The starting design was an antibody Fv directed against a 2Fe-2S ferredoxin from Pseudomonadota.

Target sequence: MPKIYVTDWSGDTHEIEGRPGATLMETIRKAGIDDLAAICGGCCSCATCHVYVDEAWLGKLPDREDDEYELLSDSVHYQEQSRLSCQIPLSDALDGLKVTVAPEE

Starting design: VH: QVQLVQSGAEVKKPGASVKVSCKGSGYTKLGYFIHWVRQAPGQRLEWIGEIFMLLGFTKYNQKFKGRVTLTVDISASTAYMELSSLRSEDTAVYYCARLEFRKGKYEVIWGQGTLVTVSS VL: DVVMTQSPLSLPVTPGEPASISCRSSQSLLRRNGKQRLNWYLQKPGQSPQLLIYGASNRASGVPDRFSGSGSGTDFTLKISRVEAEDVGVYYCMQYFQPPETFGQGTKVEIK

In silico complex, binder last:
Amino acid sequence: MPKIYVTDWSGDTHEIEGRPGATLMETIRKAGIDDLAAICGGCCSCATCHVYVDEAWLGKLPDREDDEYELLSDSVHYQEQSRLSCQIPLSDALDGLKVTVAPEE
Amino acid sequence: QVQLVQSGAEVKKPGASVKVSCKGSGYTKLGYFIHWVRQAPGQRLEWIGEIFMLLGFTKYNQKFKGRVTLTVDISASTAYMELSSLRSEDTAVYYCARLEFRKGKYEVIWGQGTLVTVSS
Amino acid sequence: DVVMTQSPLSLPVTPGEPASISCRSSQSLLRRNGKQRLNWYLQKPGQSPQLLIYGASNRASGVPDRFSGSGSGTDFTLKISRVEAEDVGVYYCMQYFQPPETFGQGTKVEIK
């Protein structure tokens, strides 16, 4: 069960527990972290599940697919650390993953 | 009510540095960008750069590369802009600003401005 | 850098009459998601700028409906249907399609 560290808009970091195969977005939403809106429910048609991934973890994630990159690159808040949390399936390899919820879109 | 309160006016000599502060007050979150913009007398507004309060991500206008540094103090909800190697043409009002979402619409919250005068 | 060009640069008006300000960008400001990265600001005498229009056509919070924005791609227009005395100041368009964010020269609106 990977442990995930999520920093919300107040600057508070939450330790949450994921199930392998669930997405990061689903895990953050189930933990009640409402700053992550995820309006499209993970269908990769909006950027409301946008997070910044800690630099140490970027290389351990699956590569961004074209649809994810297109949505992220159109955000005014886009950074190199940007990912859509709905596109990150959790695994035990991601135990200790650190992310921050990106600013409201 | 959310406000951005900037430090007071400064008078500097050429070659000096200035550091302007921008403190968020009222009920505020930290997950936002602070933008810095300046306006020389009678001139258009000019974007200097931006910084993300929580993580310190910066982007700079290339015009100021090497002379401007943006920083944050998260515990004080304060952003800083430092401009070095001041010249007379750096005389301007310096503003900080952020985007705010209120009542289903966007608003930009501006600081009151900080006059920096560079004279010999 | 994206160059923003406004016209006119000076716009004397009579209260109650319409006003129109043009802004042209050196490249398209249209994103793939249909959003246009163009804002309009008003700077009243002695004040900080204030947002009037975002995304080319959306009125910001508290902005009267006599202000409207239109346009697409590289050509944008701000209209004031009936100018009031409180509308005097300098109007700026601004692009935020790519860094550095850039402003137009400004259009000074004043009562003649």
């Amino acid at each position: 069960m990977p442990k995930i560290y999520v920093t919300d808009w107040s600057g508070d970091t939450h330790e949450i527990e994921g199930r392998p195969g669930a997405t990061l977005m689903e895990t953050i939403r189930k933990a009640g972290i409402d700053d992550l809106a995820a309006i499209c429910g993970g269908c990769c048609s909006c950027a409301t599940c946008h997070v910044y991934v800690d630099e140490a973890w970027l290389g351990k994630l699956p590569d961004r697919e074209d649809d994810e990159y297109e949505l992220l690159s159109d955000s005014v808040h886009y950074q190199e650390q940007s990912r859509l949390s709905c596109q990150i399936p959790l695994s035990d390899a991601l135990d200790g993953l650190k992310v921050t919820v990106a600013p409201e879109e | 009510q959310v406000q951005l309160v900037q430090s007071g006016a400064e008078v500097k000599k050429p070659g000096a540095s200035v550091k302007v502060s921008c403190k968020g007050s009222g009920y505020t979150k930290l997950g936002y960008f602070i933008h810095w913009v300046r306006q020389a007398p009678g001139q258009r507004l000019e974007w200097i750069g931006e910084i993300f309060m929580l993580l310190g991500f910066t982007k700079y206008n290339q015009k100021f590369k090497g002379r401007v540094t943006l920083t944050v103090d998260i515990s004080a909800s304060t952003a800083y802009m430092e401009l070095s190697s001041l010249r007379s043409e750096d005389t301007a009002v310096y503003y900080c600003a952020r985007l705010e979402f209120r009542k289903g619409k966007y608003e930009v919250i501006w600081g009151q401005g900080t006059l920096v005068t560079v004279s010999s | 850098d994206v160059v923003m060009t406004q016209s006119p640069l000076s716009l004397p008006v009579t209260p109650g009459e319409p006003a129109s300000i043009s802004c042209r960008s050196s490249q398209s400001l249209l994103r793939r998601n249909g959003k246009q990265r163009l804002n309009w600001y008003l700077q009243k005498p002695g004040q900080s700028p204030q947002l009037l229009i975002y995304g080319a056509s959306n009125r910001a919070s508290g902005v009267p409906d006599r202000f409207s924005g239109s346009g697409s791609g590289t050509d944008f227009t701000l209209k004031i249907s009936r100018v009031e005395a409180e509308d005097v100041g300098v109007y700026y368009c601004m692009q935020y399609f790519q860094p550095p964010e850039t402003f137009g020269q400004g259009t000074k609106v004043e009562i003649k």

All structures and binding outcomes described here were predicted by computation, and none came from an experiment. Residues are numbered sequentially along each chain, not by an antibody scheme.

Heavy-chain Leu30 and Gly31 in CDR-H1 made backbone-to-backbone hydrogen bonds with target Trp9. In CDR-H2, Phe52, Leu55 and Phe57 gathered around target Tyr52, while CDR-H3 met the target's acidic tail, Glu104 and Glu105. The arginines of CDR-L1 faced Glu70 and Asp74 on a target helix, and light-chain Tyr96 rested on target Val76.

Light-chain Arg32His/Asn33Lys was predicted to be neutral. His32 lay against target Glu70 as the arginine had, and Lys33, like the asparagine, only grazed target Asp74. Light-chain Arg31 lost its salt bridge to Asp74, but light-chain Lys35 and Arg37 settled against that residue, perhaps compensating. The starting design remained the current lead.

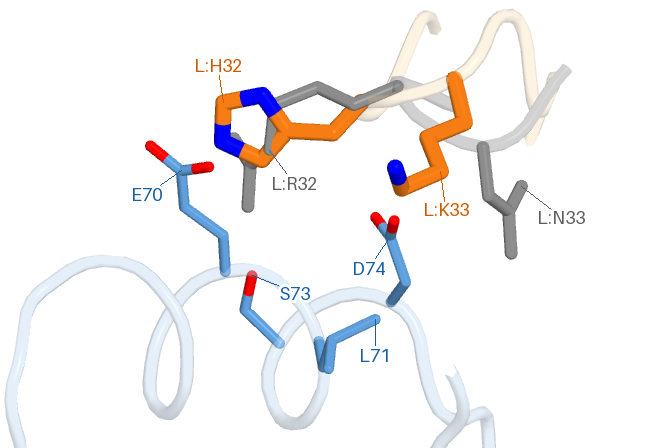
Light-chain Arg32His/Asn33Lys, with old side chains in gray and new ones in orange, beside target Glu70 and Asp74 in blue. Here and below, any dashes link polar atoms that lie close in one sampled model; only those that persist from model to model count as bonds in the text.

Heavy-chain Gly31Val/Leu54Asn was predicted to weaken binding severely. Gly31 had been hydrogen-bonded to target Trp9, and Leu54 had brushed the same stretch of the target. The mutant could not be placed reliably, so its contacts were unknown. A branched valine may have strained the backbone pairing, or a polar asparagine may have suited the site poorly.

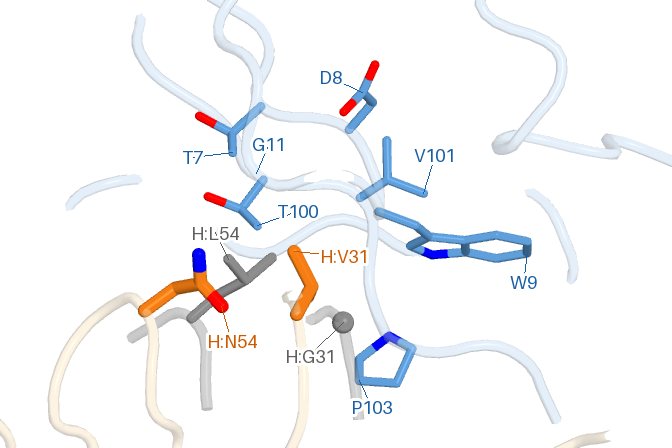
Heavy-chain Gly31Val/Leu54Asn with target Asp8, Trp9, Gly11 and Thr100.

With heavy-chain Leu55Tyr/Tyr106Phe, predicted affinity was lower. Leu55 had fitted against target Tyr52 and Thr100, whereas the tyrosine only skimmed Thr100, suggesting that the larger ring did not fit. Phe106 still lay against target Glu105 but had no hydroxyl to bond with its backbone.

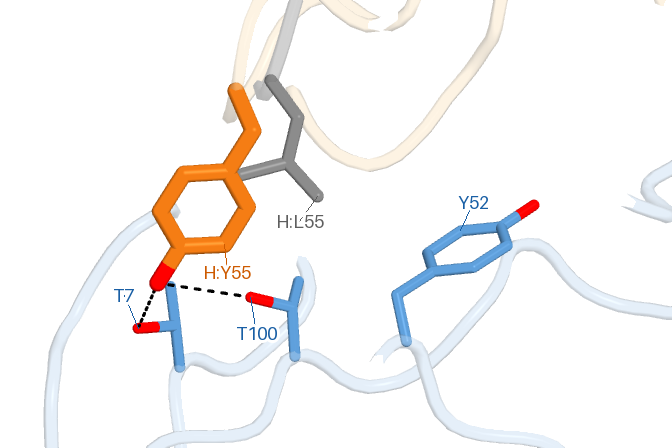
Heavy-chain Leu55Tyr with target Thr7, Tyr52 and Thr100.

Heavy-chain Lys29Ser/Phe57Leu/Phe101Trp left predicted affinity about the same. The short Ser29 gave up most of the lysine's contact with target Trp9, while Trp101 covered target Glu105 as well as Glu104. Leu57 kept the phenylalanine's contacts with target Tyr52, Gln79 and Gln81, so an aromatic ring seemed unnecessary there.

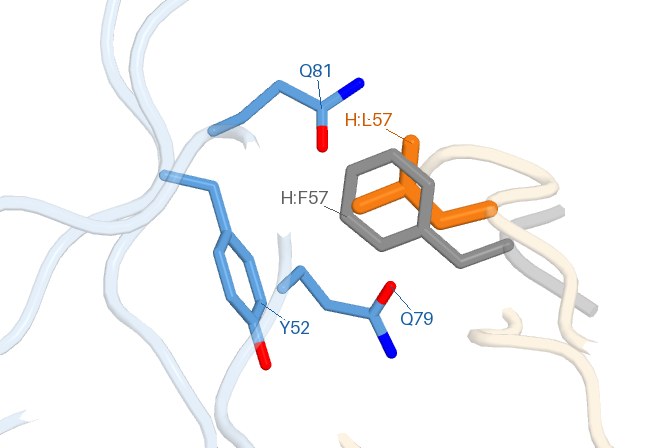
Heavy-chain Phe57Leu with target Tyr52, Gln79 and Gln81.

Heavy-chain Phe57Trp with light-chain Asn33Asp/Arg37Glu was predicted to impair binding. Trp57 retained the same partners, but Glu37 lost the arginine's hydrogen bond to the backbone of target Asp74, and Asp33 made no lasting contact. The acidic helix probably repelled the added carboxylates.

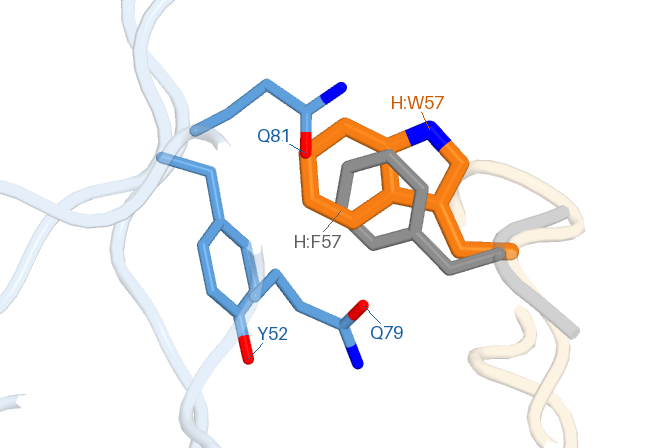
Heavy-chain Phe57Trp with target Tyr52, Gln79 and Gln81.

For heavy-chain Gly31Asp/Tyr32Phe, the predicted effect was neutral. Asp31 traded the backbone bond with target Trp9 for packing against Trp9 and Pro103 and a hydrogen bond to the backbone of target Glu104. Phe32 lost the tyrosine's faint contact with Pro103, and heavy-chain Phe33 and Phe101 came away from Pro103 and Glu104, respectively. Gains and losses appeared to cancel.

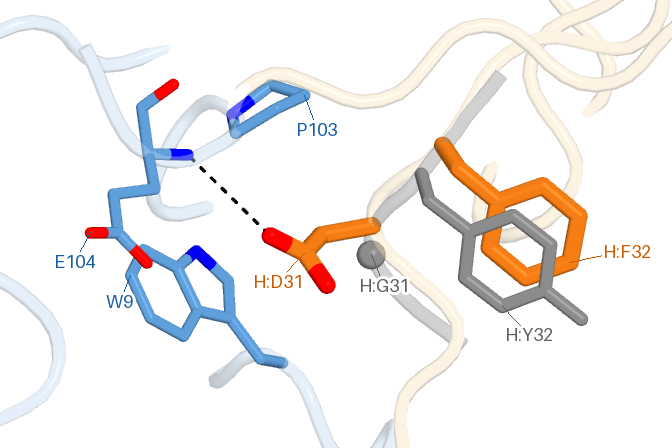
Heavy-chain Gly31Asp/Tyr32Phe with target Trp9, Pro103 and Glu104.

Combining heavy-chain Leu55Ile/Phe101Tyr with light-chain Asn33Ser made little difference to predicted affinity. Ile55, similar to leucine in size and chemistry, preserved the packing on target Tyr52 and Thr100, and Tyr101 reached both glutamates of the target's tail. Target Asp74 gained a hydrogen bond from Ser33 and switched its salt bridge from light-chain Arg31 to Lys35, suggesting that this loop's basic residues could stand in for one another.

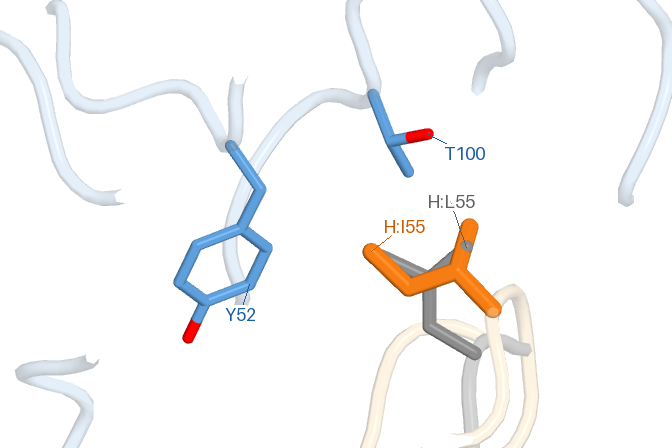
Heavy-chain Leu55Ile with target Tyr52 and Thr100.

Heavy-chain Lys29Ser/Tyr106Leu/Val108Ala was predicted to strengthen binding, and this mutant became the current lead. The changed residues' own contacts did not explain the gain: Ser29 scarcely reached target Trp9, Leu106 lost the tyrosine's bond to target Glu105, and position 108 had no stable contact before or after. However, the backbone of heavy-chain Gly104 gained a hydrogen bond to target Glu104, so CDR-H3 may have settled more favorably.

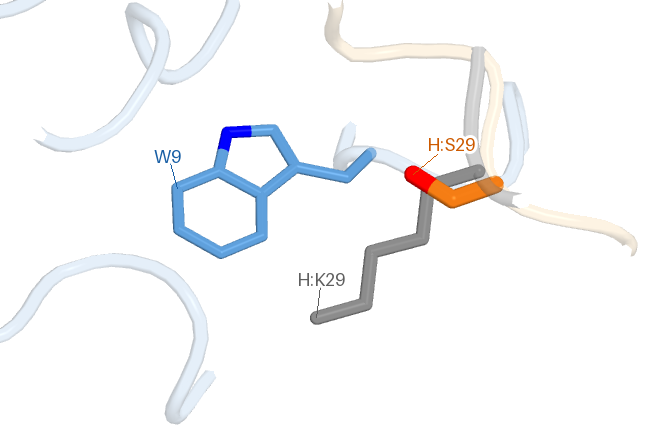
Heavy-chain Lys29Ser with target Trp9.

On that background, heavy-chain Leu30Phe with light-chain Arg31Lys was predicted to be neutral. Phe30 kept the bond to target Trp9, which ran through the backbone and needed no particular side chain. Lys31 stayed against target Asp74 without the arginine's salt bridge, and heavy-chain Gly104 lost its new bond, at no evident overall cost.

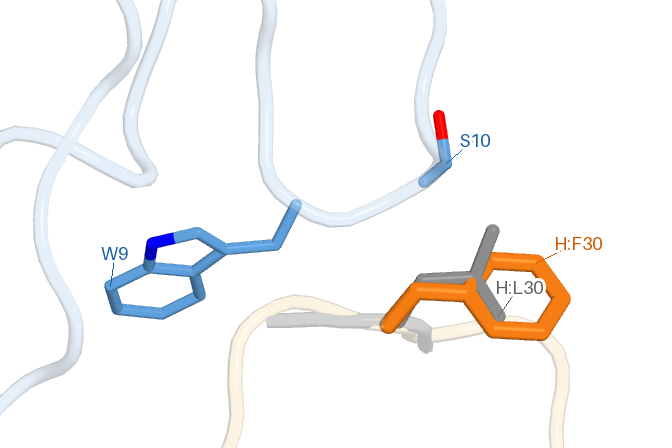
Heavy-chain Leu30Phe with target Trp9 and Ser10.

Heavy-chain Gly31Glu with light-chain Arg31Glu/Lys35Asn gave a far lower predicted affinity. In the current lead, these positions had engaged the target's Trp9 backbone, Asp74 side chain and Glu105 backbone, respectively. No dependable model of the mutant complex emerged, but removing two positive charges and adding two negative ones plausibly worked against so acidic a surface.

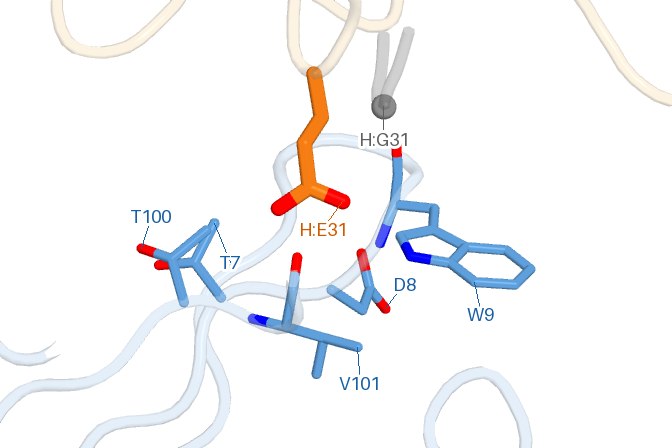
Heavy-chain Gly31Glu with target Asp8, Trp9 and Thr100.

Heavy-chain Leu30Val/Arg102Asn was predicted to leave binding essentially unchanged. Val30 maintained the backbone bond to target Trp9, and Asn102 gave up only a glancing contact with target Glu104. Elsewhere in the heavy chain, Gly104 lost its hydrogen bond, while Ser29 bonded to the Trp9 backbone and Leu54 leaned on target Thr100.

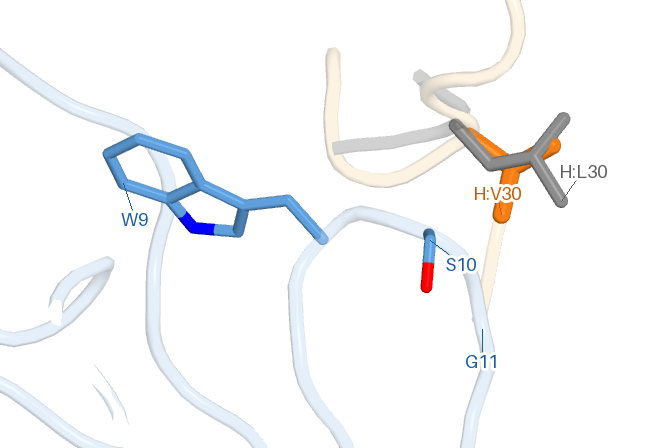
Heavy-chain Leu30Val with target Trp9, Ser10 and Gly11.

The heavy-chain Leu54Met/Leu55Thr mutant was predicted to be strongly deleterious. In the current lead, Leu54 had rested on target Trp9, and Leu55 on target Tyr52 and Thr100. The mutant's placement was too uncertain to reveal contacts. The smaller, more polar threonine may have undermined this hydrophobic patch, though the flexible methionine could also have been responsible.

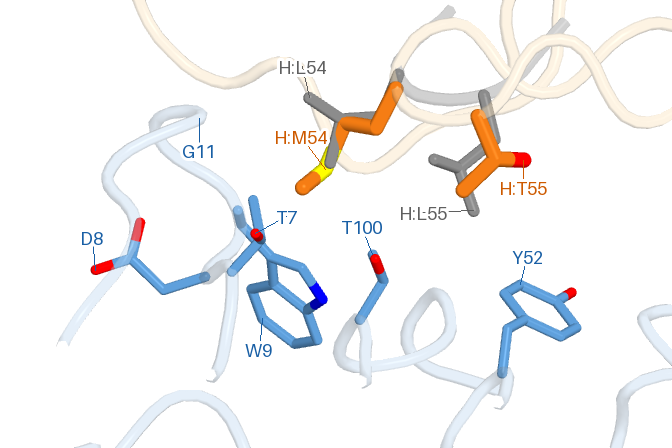
Heavy-chain Leu54Met/Leu55Thr with target Trp9, Tyr52 and Thr100.

Heavy-chain Gly31Ala/Phe33Tyr/Met53Arg was predicted to weaken binding. Ala31 kept the backbone bond to target Trp9 and added packing, and the hydroxyl of Tyr33 allowed hydrogen bonds to target Tyr52 and Gln79. Against this, heavy-chain Phe101 and Gly104 lost contacts with the target's tail. Neither Met53 nor Arg53 steadily touched the target. The contacts gave no clear explanation, although burying a hydroxyl or adding a charge within CDR-H2 could have been costly.

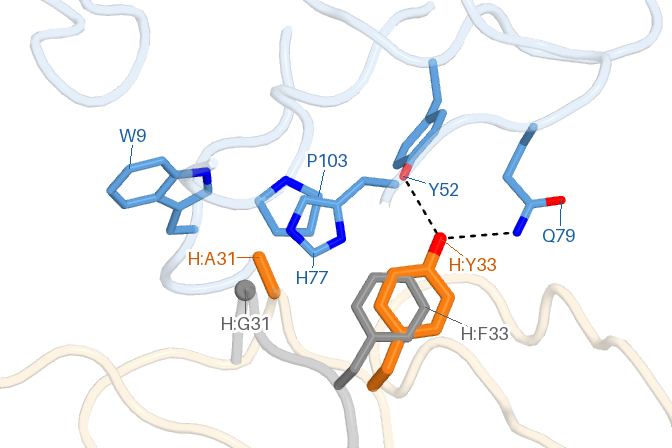
Heavy-chain Gly31Ala/Phe33Tyr with target Trp9, Tyr52, His77 and Gln79.

With heavy-chain Gly31Ala/Glu100Thr, predicted affinity was higher, and both changes were carried into the current lead. Alanine again laid its methyl group against target Trp9 while preserving the backbone bond, and heavy-chain Leu30 gained contact with target Ser10. Heavy-chain position 100 made no persistent contact in either form, but losing its negative charge may have eased repulsion from the target. Neither change was tested alone.

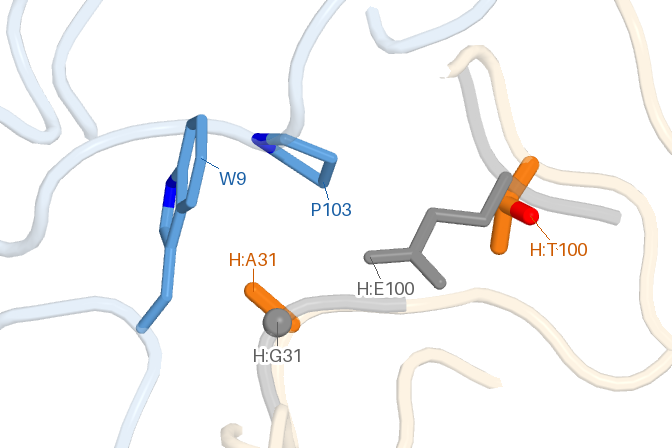
Heavy-chain Gly31Ala/Glu100Thr with target Trp9 and Pro103.

Heavy-chain Leu54Tyr with light-chain Tyr96Trp was predicted to impair binding greatly. Tyr54 pressed against target Thr7, Gly11 and Thr100, which the leucine had only brushed. Trp96 stayed on target Val76, while light-chain Arg37 lost its contact with that residue. These contacts did not account for so large a drop, though the bulkier rings may have crowded the interface.

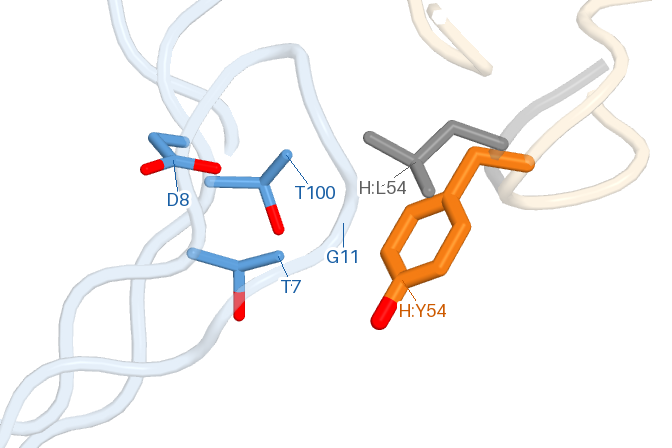
Heavy-chain Leu54Tyr with target Thr7, Gly11 and Thr100.

Heavy-chain Ser29Arg/Phe101Leu with light-chain Tyr96Glu was predicted to be deleterious. Arg29 made fuller contact with target Trp9 than the serine had, but Leu101 held only Glu105 of the target's two tail glutamates. Glu96 lost most of the tyrosine's packing on target Val76, and a carboxylate was probably a poor partner for that nonpolar side chain.

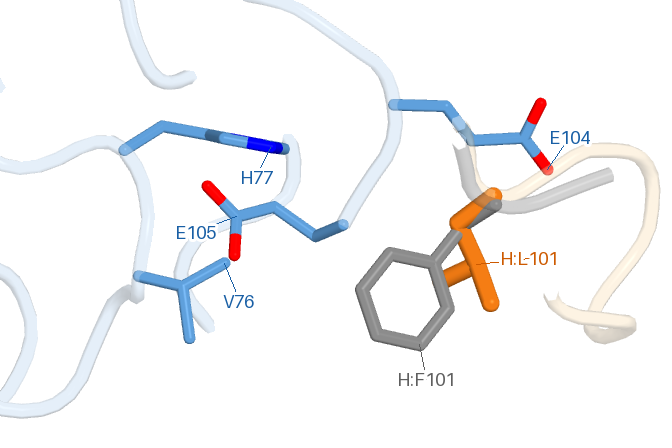
Heavy-chain Phe101Leu with target Val76, His77, Glu104 and Glu105.

The best design overall carried heavy-chain Lys29Ser/Gly31Ala/Glu100Thr/Tyr106Leu/Val108Ala and the original light chain. Its predicted affinity was far higher than that of the starting design, and its interface was modelled with confidence.

Final design: VH: QVQLVQSGAEVKKPGASVKVSCKGSGYTSLAYFIHWVRQAPGQRLEWIGEIFMLLGFTKYNQKFKGRVTLTVDISASTAYMELSSLRSEDTAVYYCARLTFRKGKLEAIWGQGTLVTVSS VL: DVVMTQSPLSLPVTPGEPASISCRSSQSLLRRNGKQRLNWYLQKPGQSPQLLIYGASNRASGVPDRFSGSGSGTDFTLKISRVEAEDVGVYYCMQYFQPPETFGQGTKVEIK

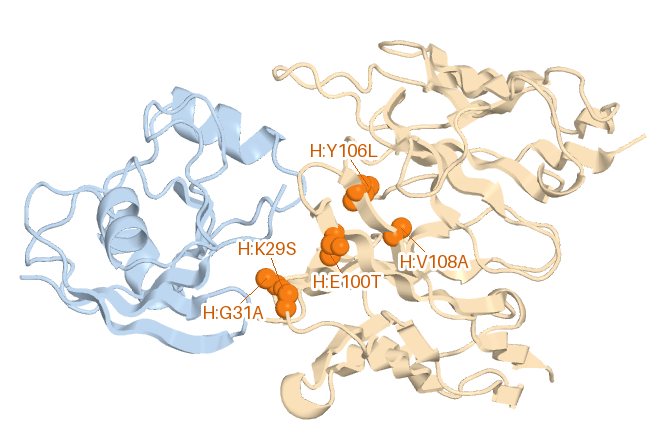
The whole final complex, with the target in pale blue, the binder in pale orange and the side chains that differ from the start as orange spheres.

The predictions favored a binder that paired the backbone of heavy-chain positions 30 and 31 with target Trp9. Position 30 accepted several hydrophobic side chains, and a small alanine at 31 added packing without breaking the pairing. Heavy-chain Phe33 covered target His77. Around target Tyr52, the favored heavy-chain set was Phe52, leucine or isoleucine at 55, and phenylalanine or leucine at 57. An aromatic ring at heavy-chain 101 suited the target's tail, light-chain Tyr96 suited target Val76, and a basic CDR-L1 suited the acidic helix, although the salt bridge from light-chain Arg31 was dispensable. Both predicted gains also included smaller, uncharged residues in CDR-H3 that made no stable contact with the target.

The predictions argued against adding acidic residues to the light-chain contact loops, placing tyrosine or threonine at heavy-chain 55, and replacing heavy-chain Leu54, where every substitution came with a large loss. Because each mutant combined changes, these preferences remained inferences about individual positions.